Researcher: The target is a lipocalin-like domain-containing protein from Nonlabens, or possibly one domain of it: MKKILGLLFLATALIACETEPLDPSLNGGTPGGGSGSGGGTVTASIVGDWDYDDYVTNTTLTATVMGNTVASTSSNELVSATSVLSFNSDGTYTVVGDQTFEIFSQGISQGNQTISINDSGTYVVNGSDLDLVPSSSQSSSGLPQFGQDADFTIDILTATDLVILINSDTTQNVNGATQRIEVDGFGDFTRQ

The starting minibinder is: DEEKLEKLIKTIKILEEFQEQYQKEFDKSGSFSFLFLQNIIIQFQQMIVLLEKLAEKVEKSMQ

Backbone model:
């Protein structure tokens, strides 16, 4: 069963000679969140089990090959989830359950996809920085892998609410071709 | 022209090679990046299809 390639027959493309990377303001997302590392709020623990309320990512892929630049955008917007994000006190995390996303390509809905997730890895929290290292499916191809190159920022962490901002901007040169992958997004969670 | 067509064909092949690499990672996937890999594969497919149509248009204009 082809997982995703058979779903998309809509050819919308930009031969982008003029398109530049996304606005860096997306890294902060929330204006005026106080002074940032305030110390006094560090009593809120990320440890626990978290239900998905919302999850949105926007991805821009730019490839430059033999002087030709081509760019494409896509997004995923959570429709529903039964998955649970768990942060354990031993420094491990898991995401287990089903998620249904609406997938957009160049702004045009491609329909919904439901996936079953059983992911794990390790995490470290440094102030508002959340470092996630997946334990499975580490790429050996030398291509960028999302989980390792993304910046996760804790925007809200209370006894009941967790908001994580997702940002990545990676560039790789392979066989004289350049590919750049830019991601911005967020996850919105409620403690079980 | 012939030079443009040759470049387009070579570009398509390189993009197909990138897409194949991501497809291999996706087939192994049980990771947090599962949706990310799907999106990248879709985006390469879109690029490939567009360039194929452009190459056909260029080829026809040369006849």
């Amino acid at each position: 069963m082809k997982k995703i390639l058979g779903l998309l027959f809509l050819a919308t493309a930009l031969i982008a000679c003029e398109t530049e990377p996304l606005d860096p303001s997306l890294n902060g997302g929330t204006p005026g969140g106080g002074s940032g590392s305030g110390g006094g709020t560090v009593t809120a623990s990320i440890v626990g089990d978290w239900d998905y309320d919302d999850y949105v990512t926007n991805t821009t892929l730019t490839a430059t090959v033999m002087g030709n630049t081509v760019a494409s955008t896509s997004s995923n917007e959570l429709v529903s989830a039964t998955s649970v994000l768990s942060f354990n006190s031993d420094g491990t995390y898991t995401v287990v359950g089903d998620q249904t996303f609406e997938i957009f390509s160049q702004g045009i809905s491609q329909g919904n996809q439901t996936i079953s997730i059983n992911d794990s890895g390790t995490y470290v929290v440094n102030g508002s920085d959340l470092d996630l290292v997946p334990s499975s499916s580490q790429s050996s191809s030398g291509l960028p892998q999302f989980g390792q190159d993304a910046d996760f920022t804790i925007d809200i962490l209370t006894a009941t609410d967790l908001v994580i901002l997702i940002n990545s901007d990676t560039t790789q040169n392979v066989n004289g071709a350049t590919q750049r992958i830019e991601v911005d997004g967020f996850g919105d969670f409620t403690r079980q | 022209d012939e030079e443009k067509l040759e470049k387009l064909i070579k570009t398509i092949k390189i993009l197909e090679e990138f897409q194949e690499q991501y497809q291999k990672e996706f087939d192994k996937s049980g990771s947090f990046s599962f949706l990310f890999l799907q999106n990248i594969i879709i985006q390469f497919q879109q690029m490939i299809v567009l360039l194929e149509k452009l190459a056909e248009k260029v080829e026809k204009s040369m006849q």

Modeller: All structures and binding effects here are model predictions, so experiments might show something different.

Researcher: The first mutant is F26M/M47T. Binder F26, in helix 1, grazes target K3, while M47, in helix 2, lies against target L61, V70, A71 and S72. What happens?

Modeller: It is predicted to bind more weakly, so the starting design remains the reference. No reliable pose emerges. Threonine may be too short and polar for that largely hydrophobic patch, though F26M could also contribute.

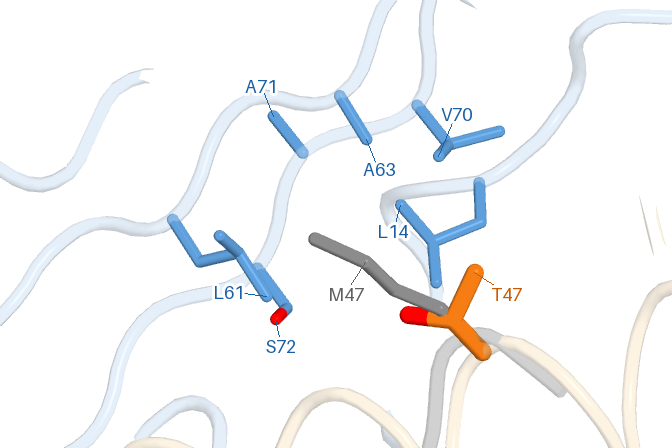
M47T near target L61, V70 and S72, with the old side chain gray, the new one orange and target residues blue, as in all close-ups. These views use one predicted model apiece and draw its polar contacts as dashes; the text counts only contacts that most of the models share.

Researcher: What about Y22M/K53N? Y22, in helix 1, touches target L143 and hydrogen-bonds to Q179. K53, in helix 2, only brushes target A11.

Modeller: The calculation strongly disfavors it, and the pose is uncertain. Methionine lacks tyrosine's ring and hydroxyl, which seems a likelier cause than losing a marginal lysine contact.

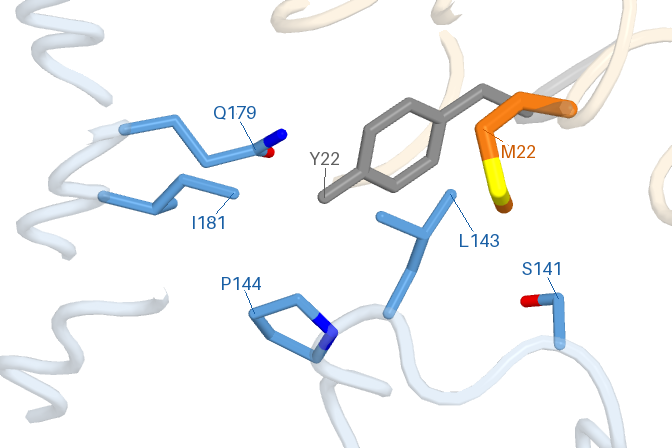
Y22M laid onto the earlier design's pose, near target L143 and Q179.

Researcher: Q43N/F44Y changes neighbors in helix 2. Q43 contacts target L61 and S72 and hydrogen-bonds to S74 and the T73 backbone. F44 rests on target L61.

Modeller: This mutant is predicted to bind much more tightly and becomes the reference. In a shifted pose, N43 keeps those hydrogen bonds and adds bonds to target S72 and the S74 backbone. Y44 stays on target L61 while bonding to Q179. Binder N39 also gains a bond to target S74, and M47 reaches target A63. The shorter amide probably fits the hydroxyl-rich strand better, and tyrosine adds a polar anchor without giving up a ring, but their shares cannot be separated.

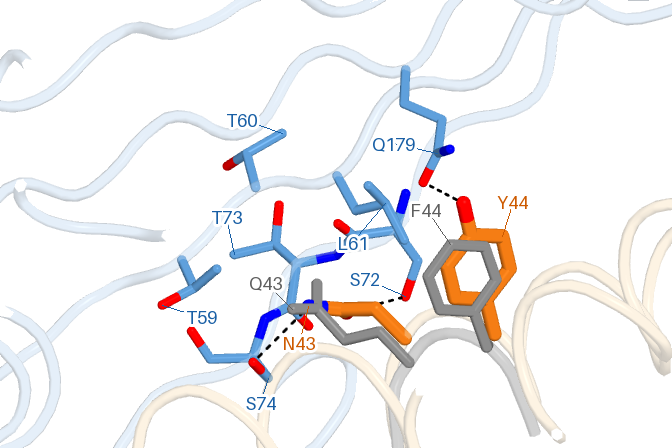
Q43N/F44Y with target L61, S72, T73, S74 and Q179.

Researcher: And L35M/M47I, both in helix 2? L35 sits against target F101 and I115, and M47 covers target L61, A63 and V70 through S72.

Modeller: Predicted binding is much weaker. M35 trades target I115 for Y55 and N76, and I47 loses target A63. The binder shifts, separating its I14 from target V65 and its F36 from target I181, and breaking T11's bond to target N68. Disturbed packing along both helices may explain the loss.

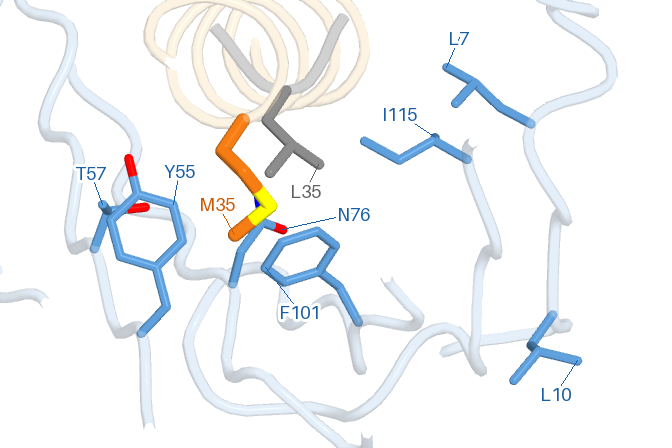
L35M with target Y55, N76, F101 and I115.

Researcher: L35W/N43W puts tryptophans at that leucine beside target F101 and at the asparagine bonded to target S72, T73 and S74.

Modeller: It is heavily disfavored by the calculation, with no dependable pose. Tryptophan cannot reproduce the amide's bonding pattern, and either bulky ring might crowd the interface.

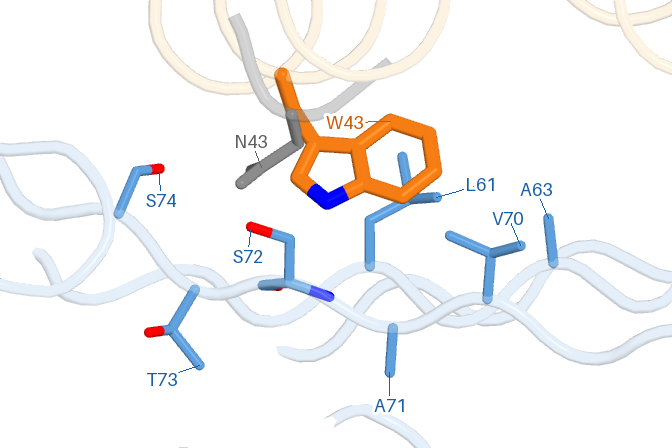
N43W with target L61, S72, T73 and S74.

Researcher: How does F18I/F32Y fare? F18, in helix 1, contacts target V174 and A177, and F32, in helix 2, contacts target D119.

Modeller: The calculation favors it, making it the new reference. The pose adjusts, with I18 against target V174 and N175 and Y32 just grazing target S140. These contacts do not readily explain the gain.

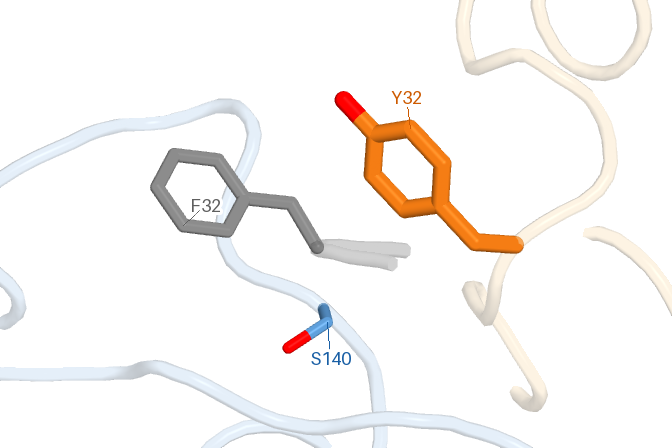
F32Y near target S140, with the old binder laid onto the new pose.

Researcher: Next is F36E/Y44L, in helix 2. F36 nestles against target F146 and I181, while Y44 touches target L61 and bonds to Q179.

Modeller: This one is expected to bind far more weakly. E36 only skims target G147 and A150. L44 keeps target L61 but loses Q179, and the shift takes binder L51 off target V70. A carboxylate probably suits the hydrophobic site poorly, and leucine has no hydroxyl to offer.

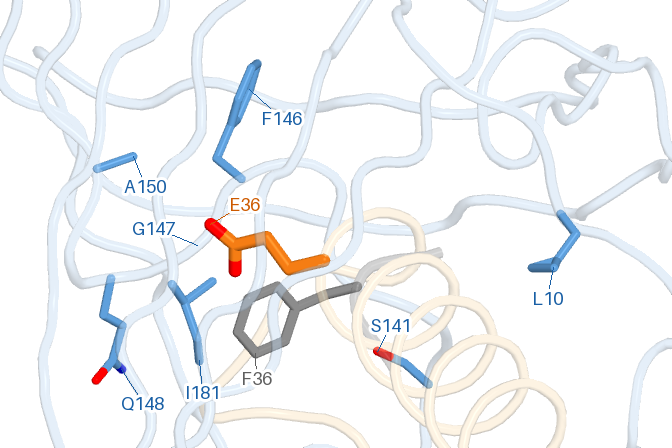
F36E with target F146, G147, A150 and I181.

Researcher: K7D/F36N alters the same phenylalanine, along with K7 in helix 1, which lightly touches target M66 and N68.

Modeller: The calculation strongly disfavors it and cannot place the binder with confidence. Both polar replacements of F36 accompany large losses, suggesting that hydrophobic bulk matters there, although neither comes alone.

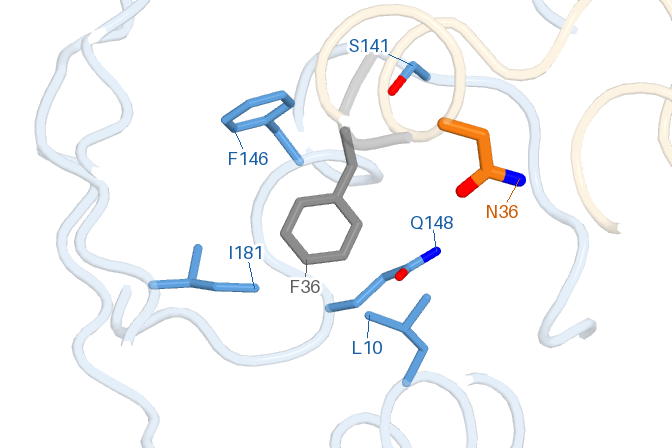
F36N laid onto the earlier design's pose, near target F146 and I181.

Researcher: What of K10R/F34Y? K10, in helix 1, leans on target M66, and F34, in helix 2, hardly reaches target S140.

Modeller: Predicted binding is about the same, so the reference stays. R10 keeps target M66, while Y34, in a shifted pose, meets target I115 and hydrogen-bonds to Q113. The added contacts bring no evident net benefit.

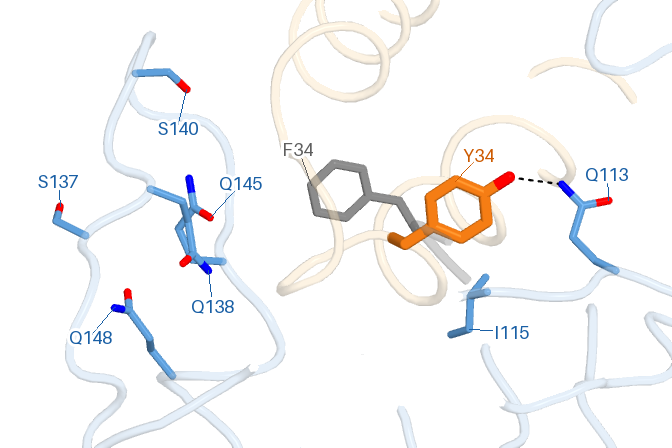
F34Y with target Q113, I115 and S140.

Researcher: I40M/M47L exchanges hydrophobic residues in helix 2. I40 touches target I181, and M47 touches target L61, A63, V70 and A71.

Modeller: The calculation has no real preference. M40 extends to target L61 and Q179, and L47 swaps target A63 for S72. Both sites seem to accept some change of shape while they stay nonpolar.

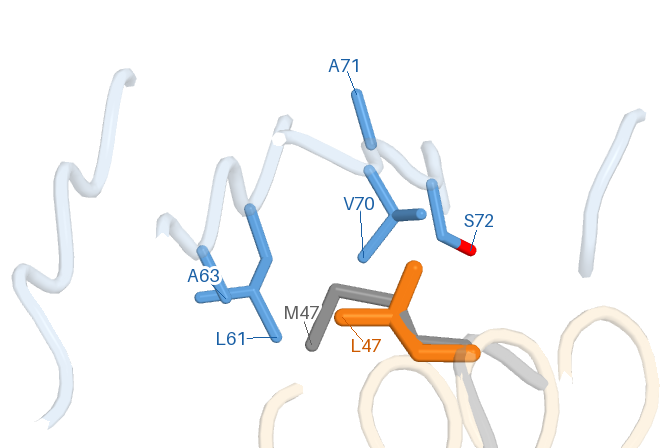
M47L with target L61, A63, V70, A71 and S72.

Researcher: In Q38G/L50R, also in helix 2, the glutamine hydrogen-bonds to target Q113 and the leucine rests on target V70.

Modeller: Binding is predicted to change little. G38 gives up its bond, while R50 gains one to the backbone of target A71. As the pose moves, binder I42 finds target F9 and binder L51 leaves target V70. Gains and losses may cancel.

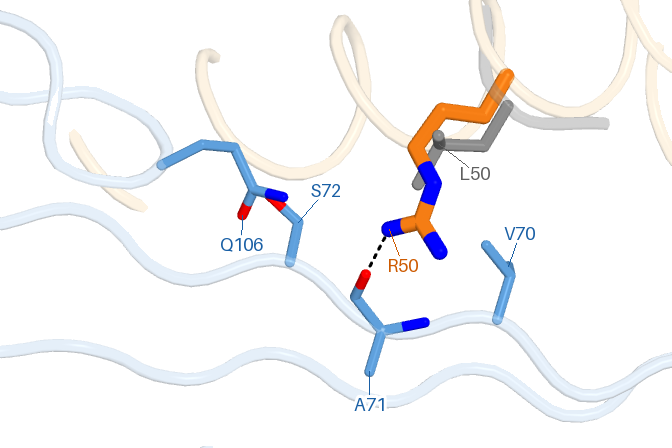
L50R with target V70, A71 and S72.

Researcher: Back in helix 1, what does E17L/Y22K do? E17 has no lasting target contact, and Y22 lies against target Q179 and bonds to it.

Modeller: It is disfavored by the calculation. L17 makes no lasting contact either, and K22 scarcely reaches target Q179. Together with the Y22M mutant, this suggests that a flexible chain substitutes poorly for this tyrosine.

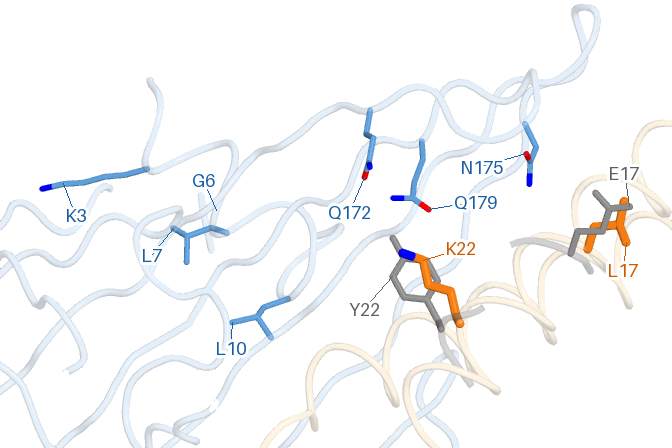
E17L/Y22K with target Q172, N175 and Q179.

Researcher: And S33Y/Y44S, in helix 2? S33 brushes target S140, and Y44 bridges target L61 and Q179.

Modeller: Weaker binding is predicted. Y33 makes only glancing contacts with target S137, Q145 and Q148. S44 loses target Q179 and most of its contact with L61. Serine has a hydroxyl, but presumably lacks the reach that the ring provides.

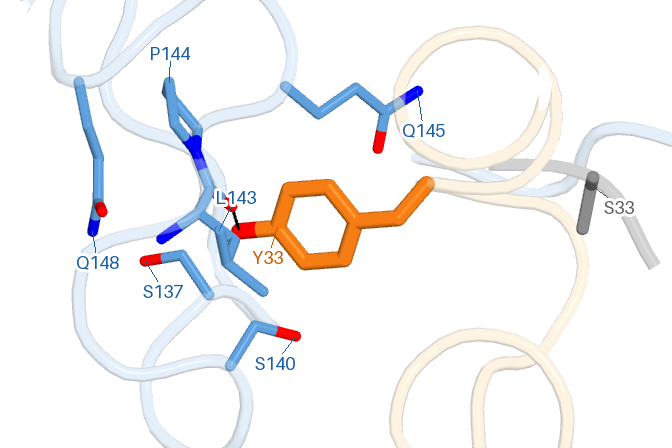
S33Y near target S137, Q145 and Q148, with the old binder laid onto the new pose.

Researcher: T11G/Q46N shortens a residue in each helix. T11 touches target V65 and hydrogen-bonds to N68, while Q46 lies against target S72 and Q106.

Modeller: The mutant is predicted to bind more tightly and takes over as the reference. N46 hydrogen-bonds to target S72 and S105. G11 makes little contact, but binder K7 and I14 settle onto target M66, and binder L8 onto target N68. Removing the threonine side chain may let helix 1 approach more closely, while the short amide suits the serines. Either could drive the gain.

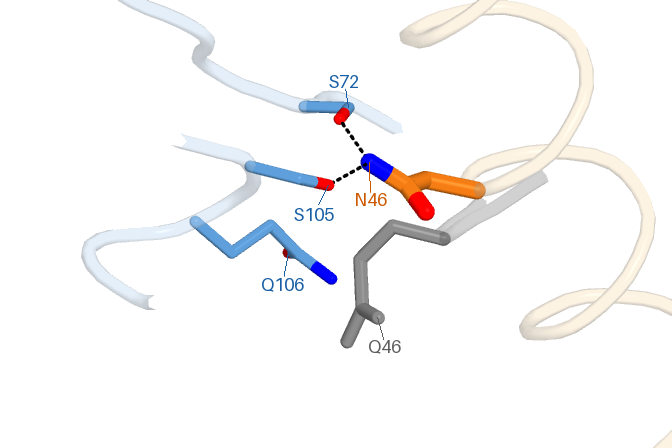
Q46N with target S72, S105 and Q106.

Researcher: What about Q21M/L50Y? Q21, in helix 1, skims target V174 and N175, and L50 sits on target V70.

Modeller: It is neither favored nor disfavored. Y50 stays on target V70. Binder M21 and Y22 reach target F146 as binder F36 leaves it, so one hydrophobic contact may simply stand in for another.

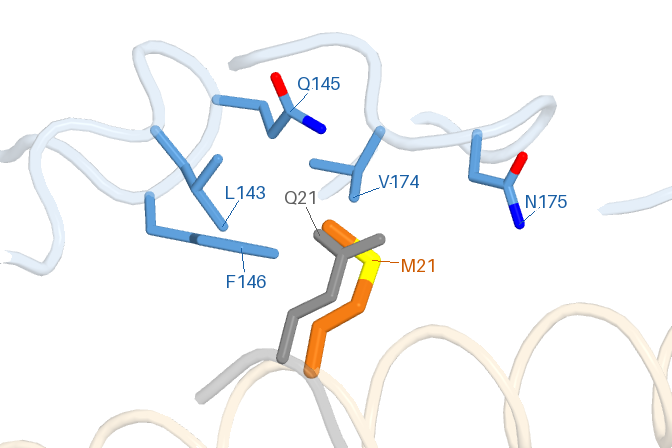
Q21M with target F146, V174 and N175.

Researcher: Now K7E/N39F. K7 rests on target M66, and N39, in helix 2, touches target T59 and hydrogen-bonds to S74 and N76.

Modeller: The calculation disfavors this pair. E7 retains target M66, and F39 lies against target N76 and I103 without the old hydrogen bonds. Losing them is a plausible cause, though the charge reversal at position 7 may also matter.

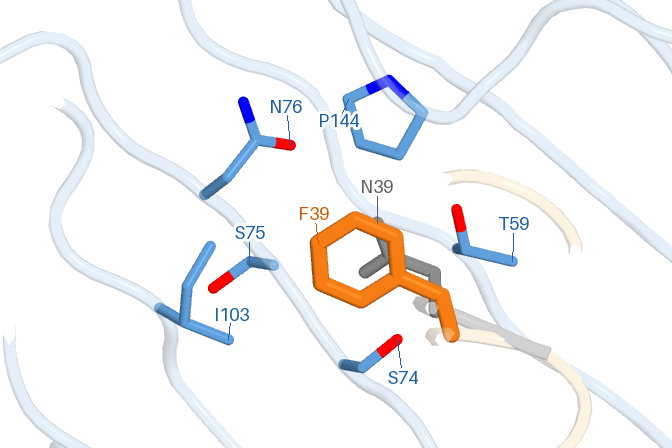
N39F with target T59, S74, N76 and I103.

Researcher: How does F34Y/M47I compare? F34 now contacts target Q113 and I115, and M47 contacts target L61, A63, V70 and A71.

Modeller: Predicted binding is essentially unchanged. Y34 has no persistent contact, and I47 trades target A63 for S72. Binder L50 leaves target V70, while N43 gains a bond to the backbone of target T59. Isoleucine's acceptance here points toward L35M in the earlier L35M/M47I loss, although the backgrounds differ.

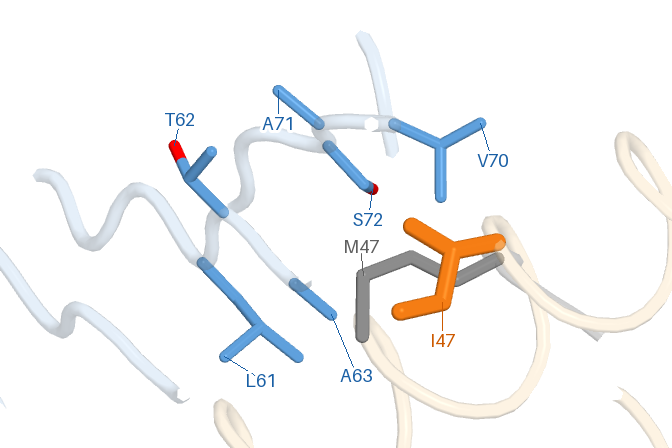
M47I with target L61, A63, V70, A71 and S72.

Researcher: Which design comes out best overall?

Modeller: The one carrying T11G/F18I/F32Y/Q43N/F44Y/Q46N. It is predicted to bind much more tightly than the starting design, with a confidently modelled interface. Its sequence is: DEEKLEKLIKGIKILEEIQEQYQKEFDKSGSYSFLFLQNIIINYQNMIVLLEKLAEKVEKSMQ

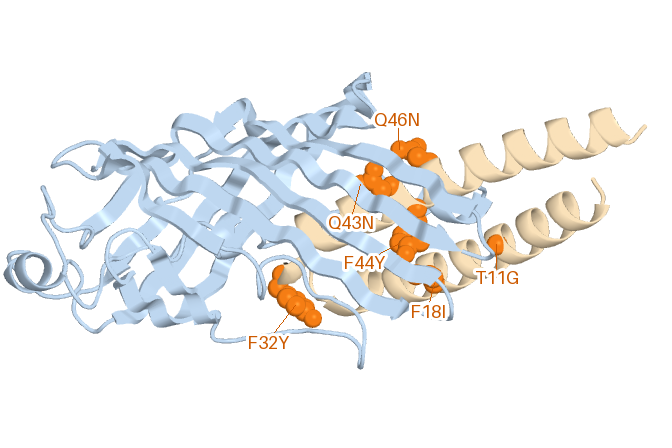
The final complex, with the target pale blue, the binder pale orange and side chains that differ from the start as orange spheres.

Researcher: So what does this target want from a binder?

Modeller: The predictions favor short amides at binder positions 39, 43 and 46, hydrogen-bonding to target S72, T73, S74, N76 and S105. They favor tyrosines at 22 and 44, both reaching target Q179. Hydrophobic residues support these bonds: binder L35 on target F101, F36 on F146, I40 on I181, and methionine, leucine or isoleucine at 47 on L61 and V70. Helix 1 appears to do well with glycine at 11 and with I14 close to target V65 and M66, while positions 10, 34, 38 and 50 seem more tolerant.

The calculations argue against large aromatics at 39 or 43, polar residues at 36, threonine at 47, and giving up L35 or either anchoring tyrosine. Since all the replacements come in pairs, these preferences for individual positions remain inferences.